# Mutating a helical minibinder against a lipocalin-like domain

A long, positively charged arginine stands out from a sheet of mostly small or polar side chains on the target, a lipocalin-like domain-containing protein from Hyphomicrobiales. A 72-residue minibinder lays two helices across this sheet. All structures and binding effects here are computed, and none has been measured.

Target: MKGLLFAAVVAAGLAPSVTRADEGADFIAKLSGSWTGSGSITASGGEAPAATTCRLQGAPAGASITVTGKCDGAAKGANLAVQLTWSGDQKTFVGTFQGGAEAGTASLSGRLSGNSLVMQVTSQNGAVSTLTLTVSGANRLSLAVSGKDSKSGKPVQYVSLGLAKG

Starting binder: SDPEKALRKAKKKFKRFKKRLFKEAQKLMKKLDENDSSEEEMQREFQKLWRRNERELQRLMREVSKAKEAVQ

Modelled complex:
Amino acid sequence: MKGLLFAAVVAAGLAPSVTRADEGADFIAKLSGSWTGSGSITASGGEAPAATTCRLQGAPAGASITVTGKCDGAAKGANLAVQLTWSGDQKTFVGTFQGGAEAGTASLSGRLSGNSLVMQVTSQNGAVSTLTLTVSGANRLSLAVSGKDSKSGKPVQYVSLGLAKG
Amino acid sequence: SDPEKALRKAKKKFKRFKKRLFKEAQKLMKKLDENDSSEEEMQREFQKLWRRNERELQRLMREVSKAKEAVQ
């Protein structure tokens, strides 16, 4: 009885599929570590942008990362904290943001797009803005928060930070 | 039957959990601000808060996801 040739077709493509399951973990690893930089923060009420310098620390734990930081020169909210968890089955990050003083607490939900995590920020009172985190070349992080002013309807960039590892 | 009711119930549980989590996180940030806590202490405390809440968060997200599938 002649055996069937099961060609070694099964051997192809072995390694890359496992790494695709970990895209959230890859982003968490990129976001980990210490970051310092500067930018601007626009306080509520239509104030002019204020220059700020910030230090952030990202510390991973399992499928999560906690980012904490301090910013100088901002009118309020010198401290911040972000907690994010990767949901592999939904391919989303979800989490929370907390700012010191009156900056408040918000929920975060979003998806990865290449090197960028784009998240909807929903405050306690229901206001919605967009938070974008972009990690470039292993050592650069940009953070932007934008939305619409509730009174005027005009676009506003609330936060714009450029940070480098270290 | 009632797949849409199950979805509304799952969403309500999730909303209730988020409200509780927000209150807990706000209290922690206020405490850390008032104590002028170090960056290291702030990192530890928010990691602890997240560790005790992330499993429930993931469970509720899956419950909502499953209920959404049942409506289709």

Each mutant is built on and compared with the reference, the best design so far.

## A25E, M42P and Q43T

Q: Would A25E, M42P and Q43T together mature the binder's affinity?

A: No, predicted affinity erodes sharply, and no reliable pose emerges. In the reference, A25 rests on target Q98, M42 on target T68 and N79, and Q43 hydrogen-bonds to target T68 and the Q57 backbone. Proline may disrupt helix 2, though no mutation is tested alone.

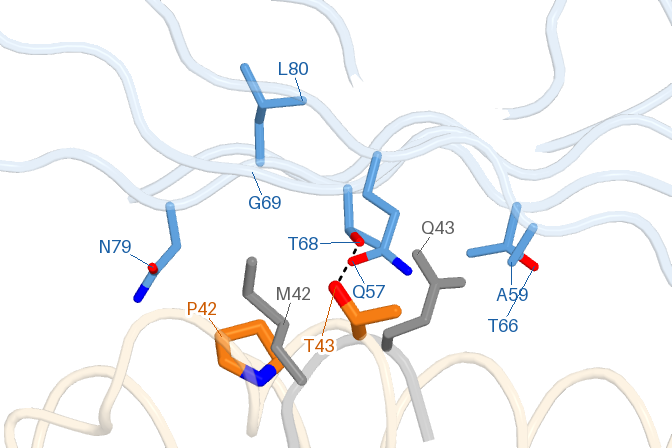
Q43T and M42P near target Q57, T66, T68 and N79, with old side chains gray, new ones orange and target residues blue. Each close-up shows one of several predicted models, with close polar atoms joined by dashes; only those that persist from model to model count as bonds in the text.

## K18R

Q: Would K18R hurt the binder's grip?

A: No, it is predicted to improve it. On helix 1, lysine only grazes target S107, whereas arginine lies against target V94 and hydrogen-bonds to the G95 and L108 backbones. Its longer reach and multiple donors probably suit those carbonyls. This mutant becomes the reference.

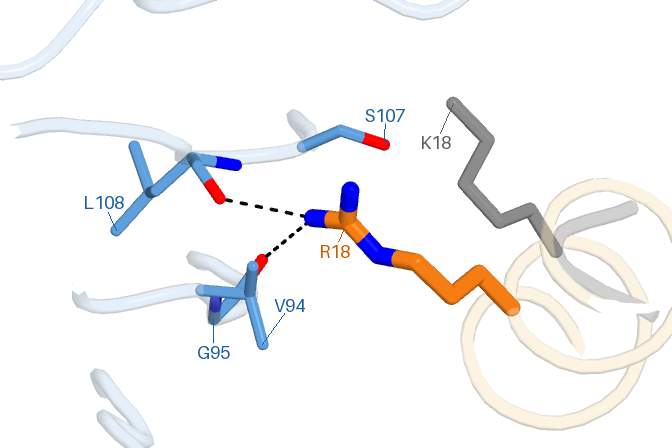
K18R with target V94, G95, S107 and L108.

## F22L, F46V and E54R

Q: Could you say whether F22L, F46V and E54R are favourable for binding?

A: No, they are modelled as strongly unfavourable. L22 keeps target T105 and A106 and adds T96, but loses S107 and Q124. V46 trades target Q98 for T68, and R54 gives up glutamate's hydrogen bonds to target S64 and the A63 backbone. Smaller side chains may cover the sheet poorly, but the blame cannot be divided.

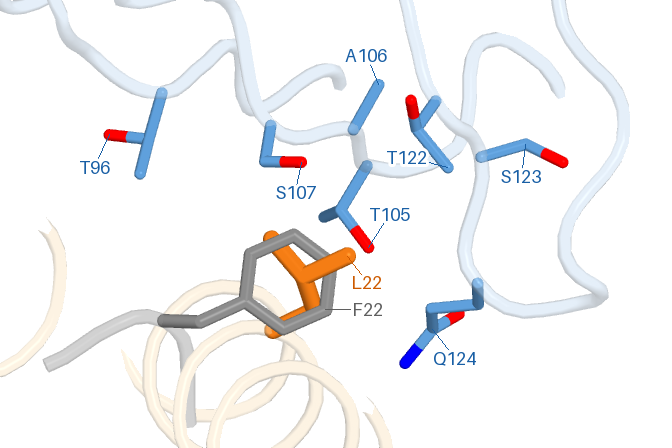
F22L with target T96, T105, A106, S107 and Q124.

## Q26N, F46I and L57F

Q: After Q26N, F46I and L57F, does the binder attach better?

A: No, it is expected to attach less well. N26 hydrogen-bonds to target T105 as well as Q124, I46 leaves target Q98 for T66, T68 and Q83, and F57 shifts from target T85 to V94 and S107. Meanwhile, binder R18 loses its backbone hydrogen bonds, which may outweigh the new contacts.

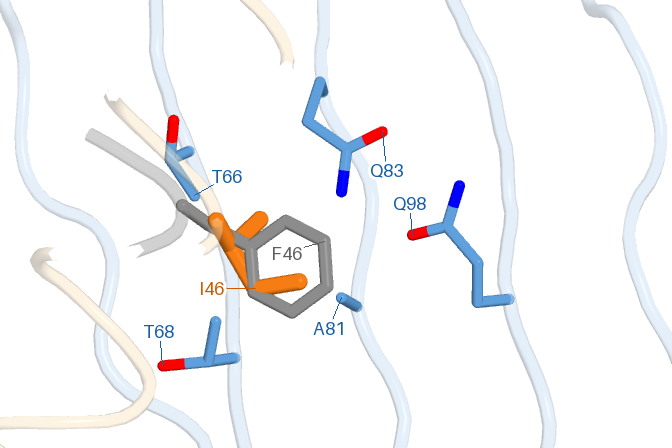
F46I with target T66, T68, A81, Q83 and Q98.

## D33S, E39K and E54R

Q: Do D33S, E39K and E54R add up to an affinity-maturing change?

A: No, computed affinity falls. Binder E39 forms a salt bridge with target R55, and lysine puts a like charge there instead. Repulsion is plausible, but other losses accompany it: S33 keeps target N79 while dropping the A101 backbone, R54 only brushes the target, and binder R18 loses its backbone bonds.

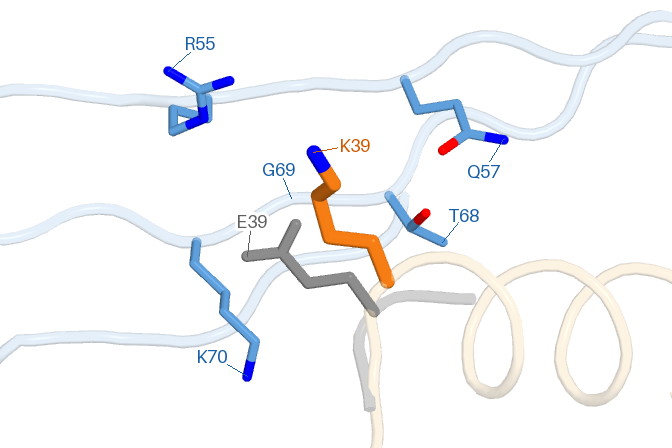
E39K with target R55, T68 and K70.

## E54Q

Q: Would E54Q loosen the binder's hold?

A: No, predicted binding holds steady. On helix 2, glutamine keeps the hydrogen bond to target S64 and exchanges the A63 backbone for T85. These partners are uncharged, so a neutral amide apparently serves as well as a carboxylate. The reference keeps E54.

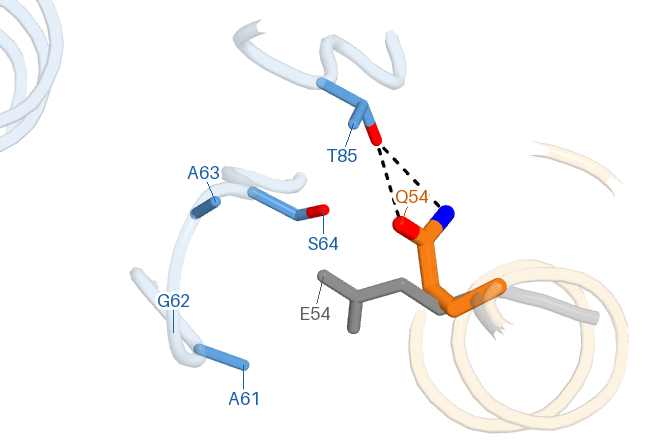
E54Q with target A63, S64 and T85.

## M42E

Q: Is M42E a favourable change for binding?

A: No, it is predicted to be highly unfavourable, leaving no dependable pose. Methionine on helix 2 lies against target T68, G69 and N79. Glutamate would probably pay to shed water there, with no compensating charge among those residues.

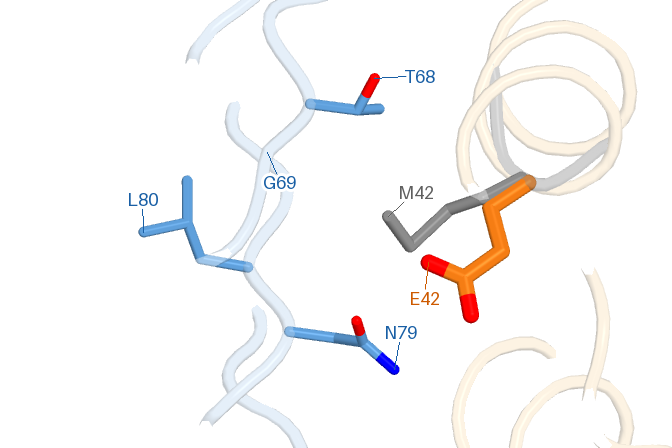
M42E laid onto the reference pose, with target T68, G69, N79 and L80.

## M29F

Q: Does the binder attach better after M29F?

A: Yes, the modelled attachment improves. On helix 1, phenylalanine retains methionine's contacts with target N79, L80, A81, Q98 and G100, and adds G99. Glycines leave the backbone exposed, offering a surface that a flat ring probably covers well. F29 is carried forward.

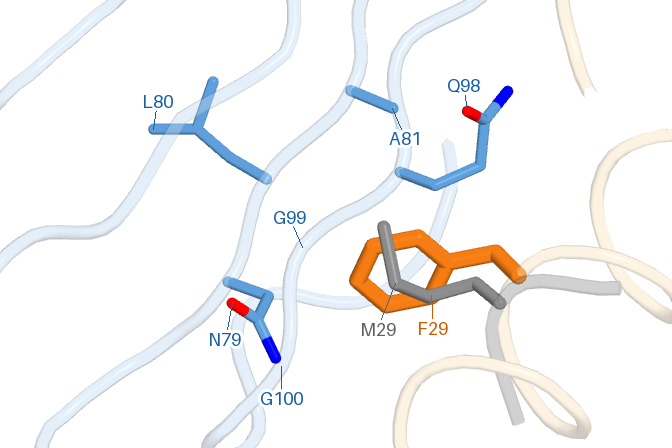
M29F with target N79, L80, A81, Q98, G99 and G100.

## R51K

Q: Would R51K count as affinity maturation?

A: No, predicted affinity stays flat. The helix 2 arginine only skims target A61, and lysine makes no lasting contact. The charge is preserved and there seems little to lose. The reference is unchanged.

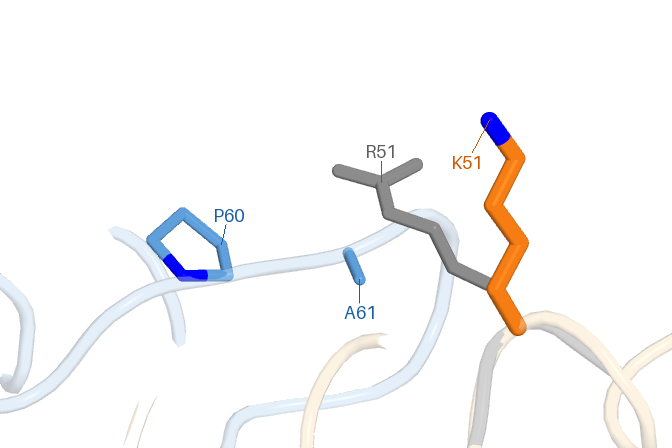
R51K with target P60 and A61.

## F22V, F29M and M42I

Q: Would F22V, F29M and M42I weaken the grip?

A: No, binding is expected to stay about level. V22 loses target T96 and A106, M29 loses target A81, G99 and G100, and I42 still meets target T68 and N79. Binder F14 and Q47 gain contacts, but these do not clearly explain why reversing M29F is tolerated here. The reference stands.

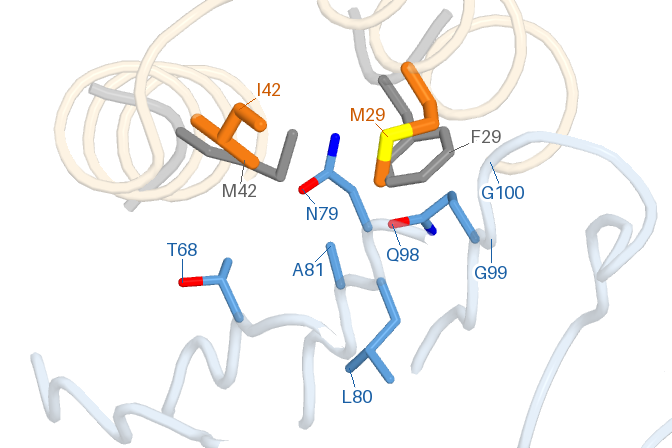
F29M and M42I with target T68, N79, A81, Q98 and G99.

## F22I, F46L and R62N

Q: Could you tell whether F22I, F46L and R62N favour binding?

A: No, the predicted loss is large. I22 keeps only target T96 and S107, and L46 scarcely reaches the patch that phenylalanine covers. N62 moves against target D89, while binder R18 loses target V94 and G95. Thinner packing on both helices may be responsible, although the tolerated F22V argues against size at 22 as the whole story.

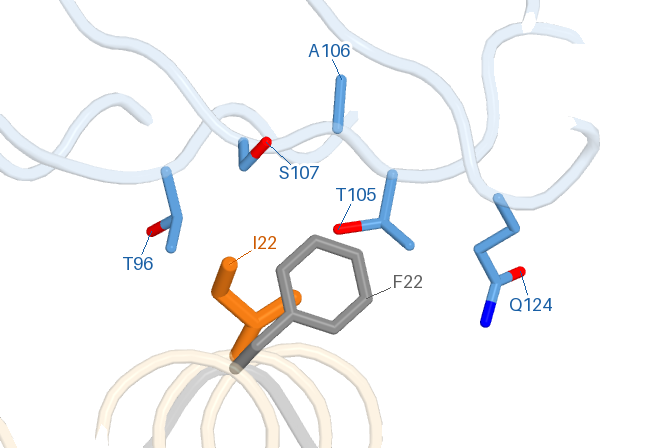
F22I with target T96, T105, A106, S107 and Q124.

## A25E, M42I and F46L

Q: With A25E, M42I and F46L, does the binder attach more firmly?

A: No, it is modelled to attach about as before. Where alanine hardly reaches the target, E25 hydrogen-bonds to T96 and Q98. This may offset reduced packing, since I42 keeps only target N79 and L46 only target T66. Neither A25E nor F46L is always damaging, then, but the reference stays.

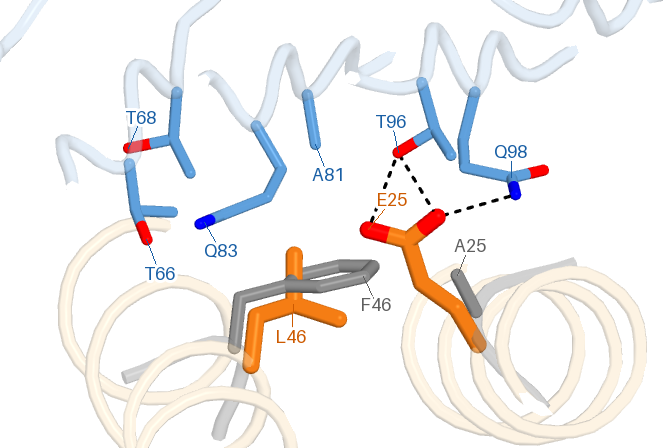
F46L and A25E with target T66, Q83, T96 and Q98.

## L57M

Q: Does L57M mature affinity?

A: No, computed affinity is essentially unchanged. Leucine and methionine both rest on target T85 from helix 2, so either nonpolar side chain seems adequate. L57 is retained.

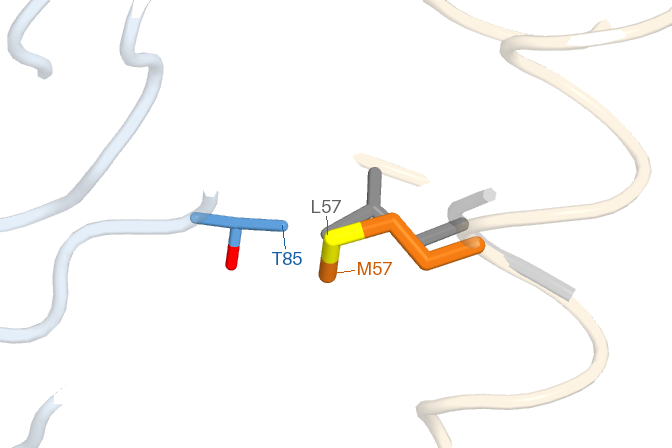
L57M with target T85.

## Q43N, W50M and R62K

Q: Would Q43N, W50M and R62K hurt the binder's hold?

A: No, they are predicted to strengthen it. The shorter N43 preserves hydrogen bonds to target T68 and the Q57 and T66 backbones, and adds one to the T66 side chain. M50 gives up tryptophan's bond to target T85 but lies across S64, T66 and Q83. K62, like arginine, only grazes target D89. In the binder's loop, D36 gains a salt bridge to target K70. Helix 2 may sit more snugly, though no single mutation can take the credit. All three enter the reference.

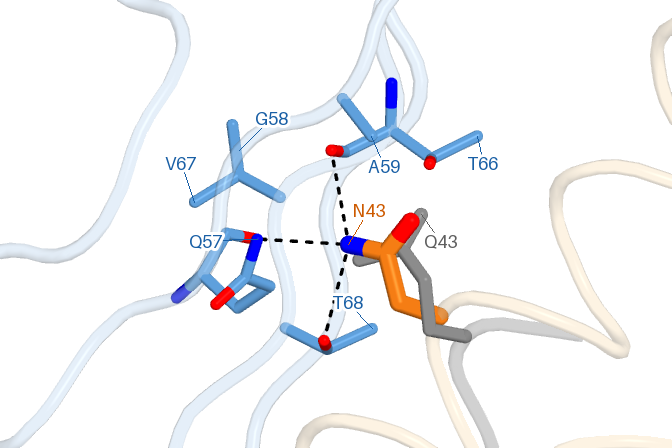
Q43N with target Q57, A59, T66 and T68.

## R18M

Q: Is R18M favourable for binding the target?

A: No, the prediction is strongly unfavourable. Methionine cannot donate arginine's hydrogen bonds to the target G95 and L108 backbones, and it leaves V94, only brushing T96. The distant bridge from binder D36 to target K70 also disappears. Together with the lysine comparison, this suggests that the guanidinium group anchors helix 1.

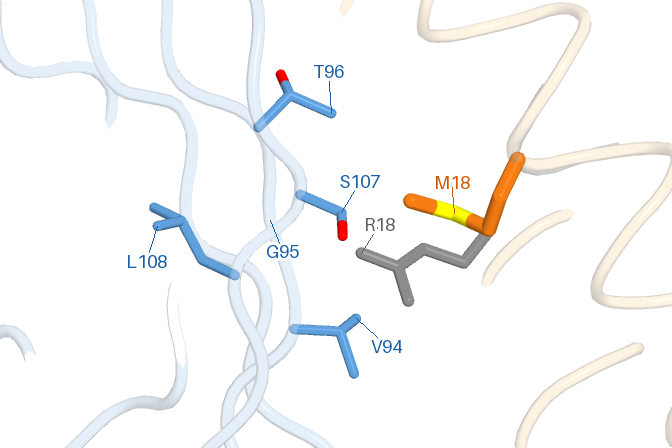
R18M with target V94, G95, T96 and L108.

## Q26E, Q47W and E54S

Q: Does the binder attach better after Q26E, Q47W and E54S?

A: No, predicted attachment is far poorer, with no trustworthy pose. In the reference, Q26 hydrogen-bonds to target T105, Q47 to the target P60 backbone and E54 to the target A63 backbone. Tryptophan may crowd the strand and serine may fall short, but the cause remains unresolved.

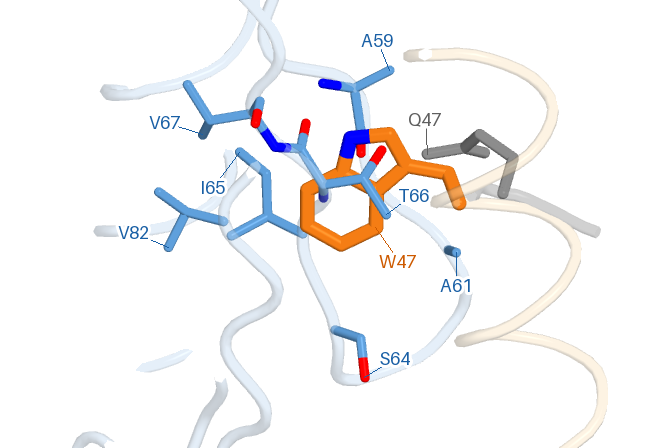
Q47W laid onto the reference pose, with target A59, A61, S64 and T66.

## The resulting design

The best design carries K18R, M29F, Q43N, W50M and R62K. It has a confidently modelled interface and is predicted to bind far better than the start.

Final binder: SDPEKALRKAKKKFKRFRKRLFKEAQKLFKKLDENDSSEEEMNREFQKLMRRNERELQRLMKEVSKAKEAVQ

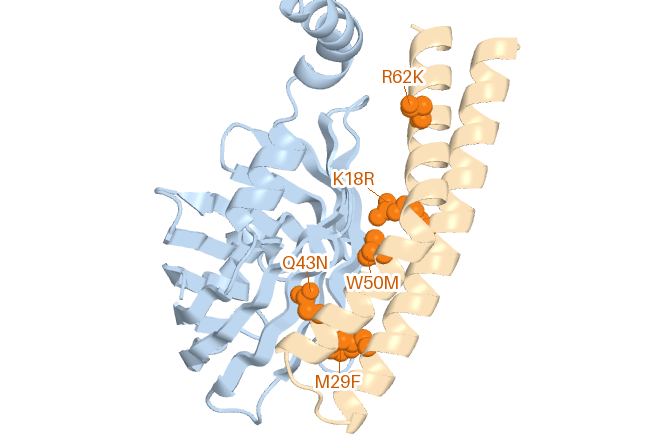
The whole final complex, with the target pale blue, the binder pale orange and side chains that differ from the start as orange spheres.

## What this target wants

On helix 1, the predictions favour arginine at 18, bonded to the target G95 and L108 backbones, and phenylalanine at 29, over target N79 to A81, Q98 and G99. Both have support from single mutations.

On helix 2, they favour an uncharged, nonpolar residue at 42, against target T68 and N79. Less direct evidence supports an acid at 39 facing target R55, asparagine at 43 among the threonines, and methionine at 50. Phenylalanines at binder 22 and 46 cover broad patches, and no mutant that shrinks them improves predicted binding. Binder positions 51, 54 and 57 accept conservative replacements.

The clearest things to avoid are methionine at 18 and glutamate at 42. Proline at 42, lysine at 39, arginine at 54 and tryptophan at 47 are also suspect, although each appears only alongside other mutations.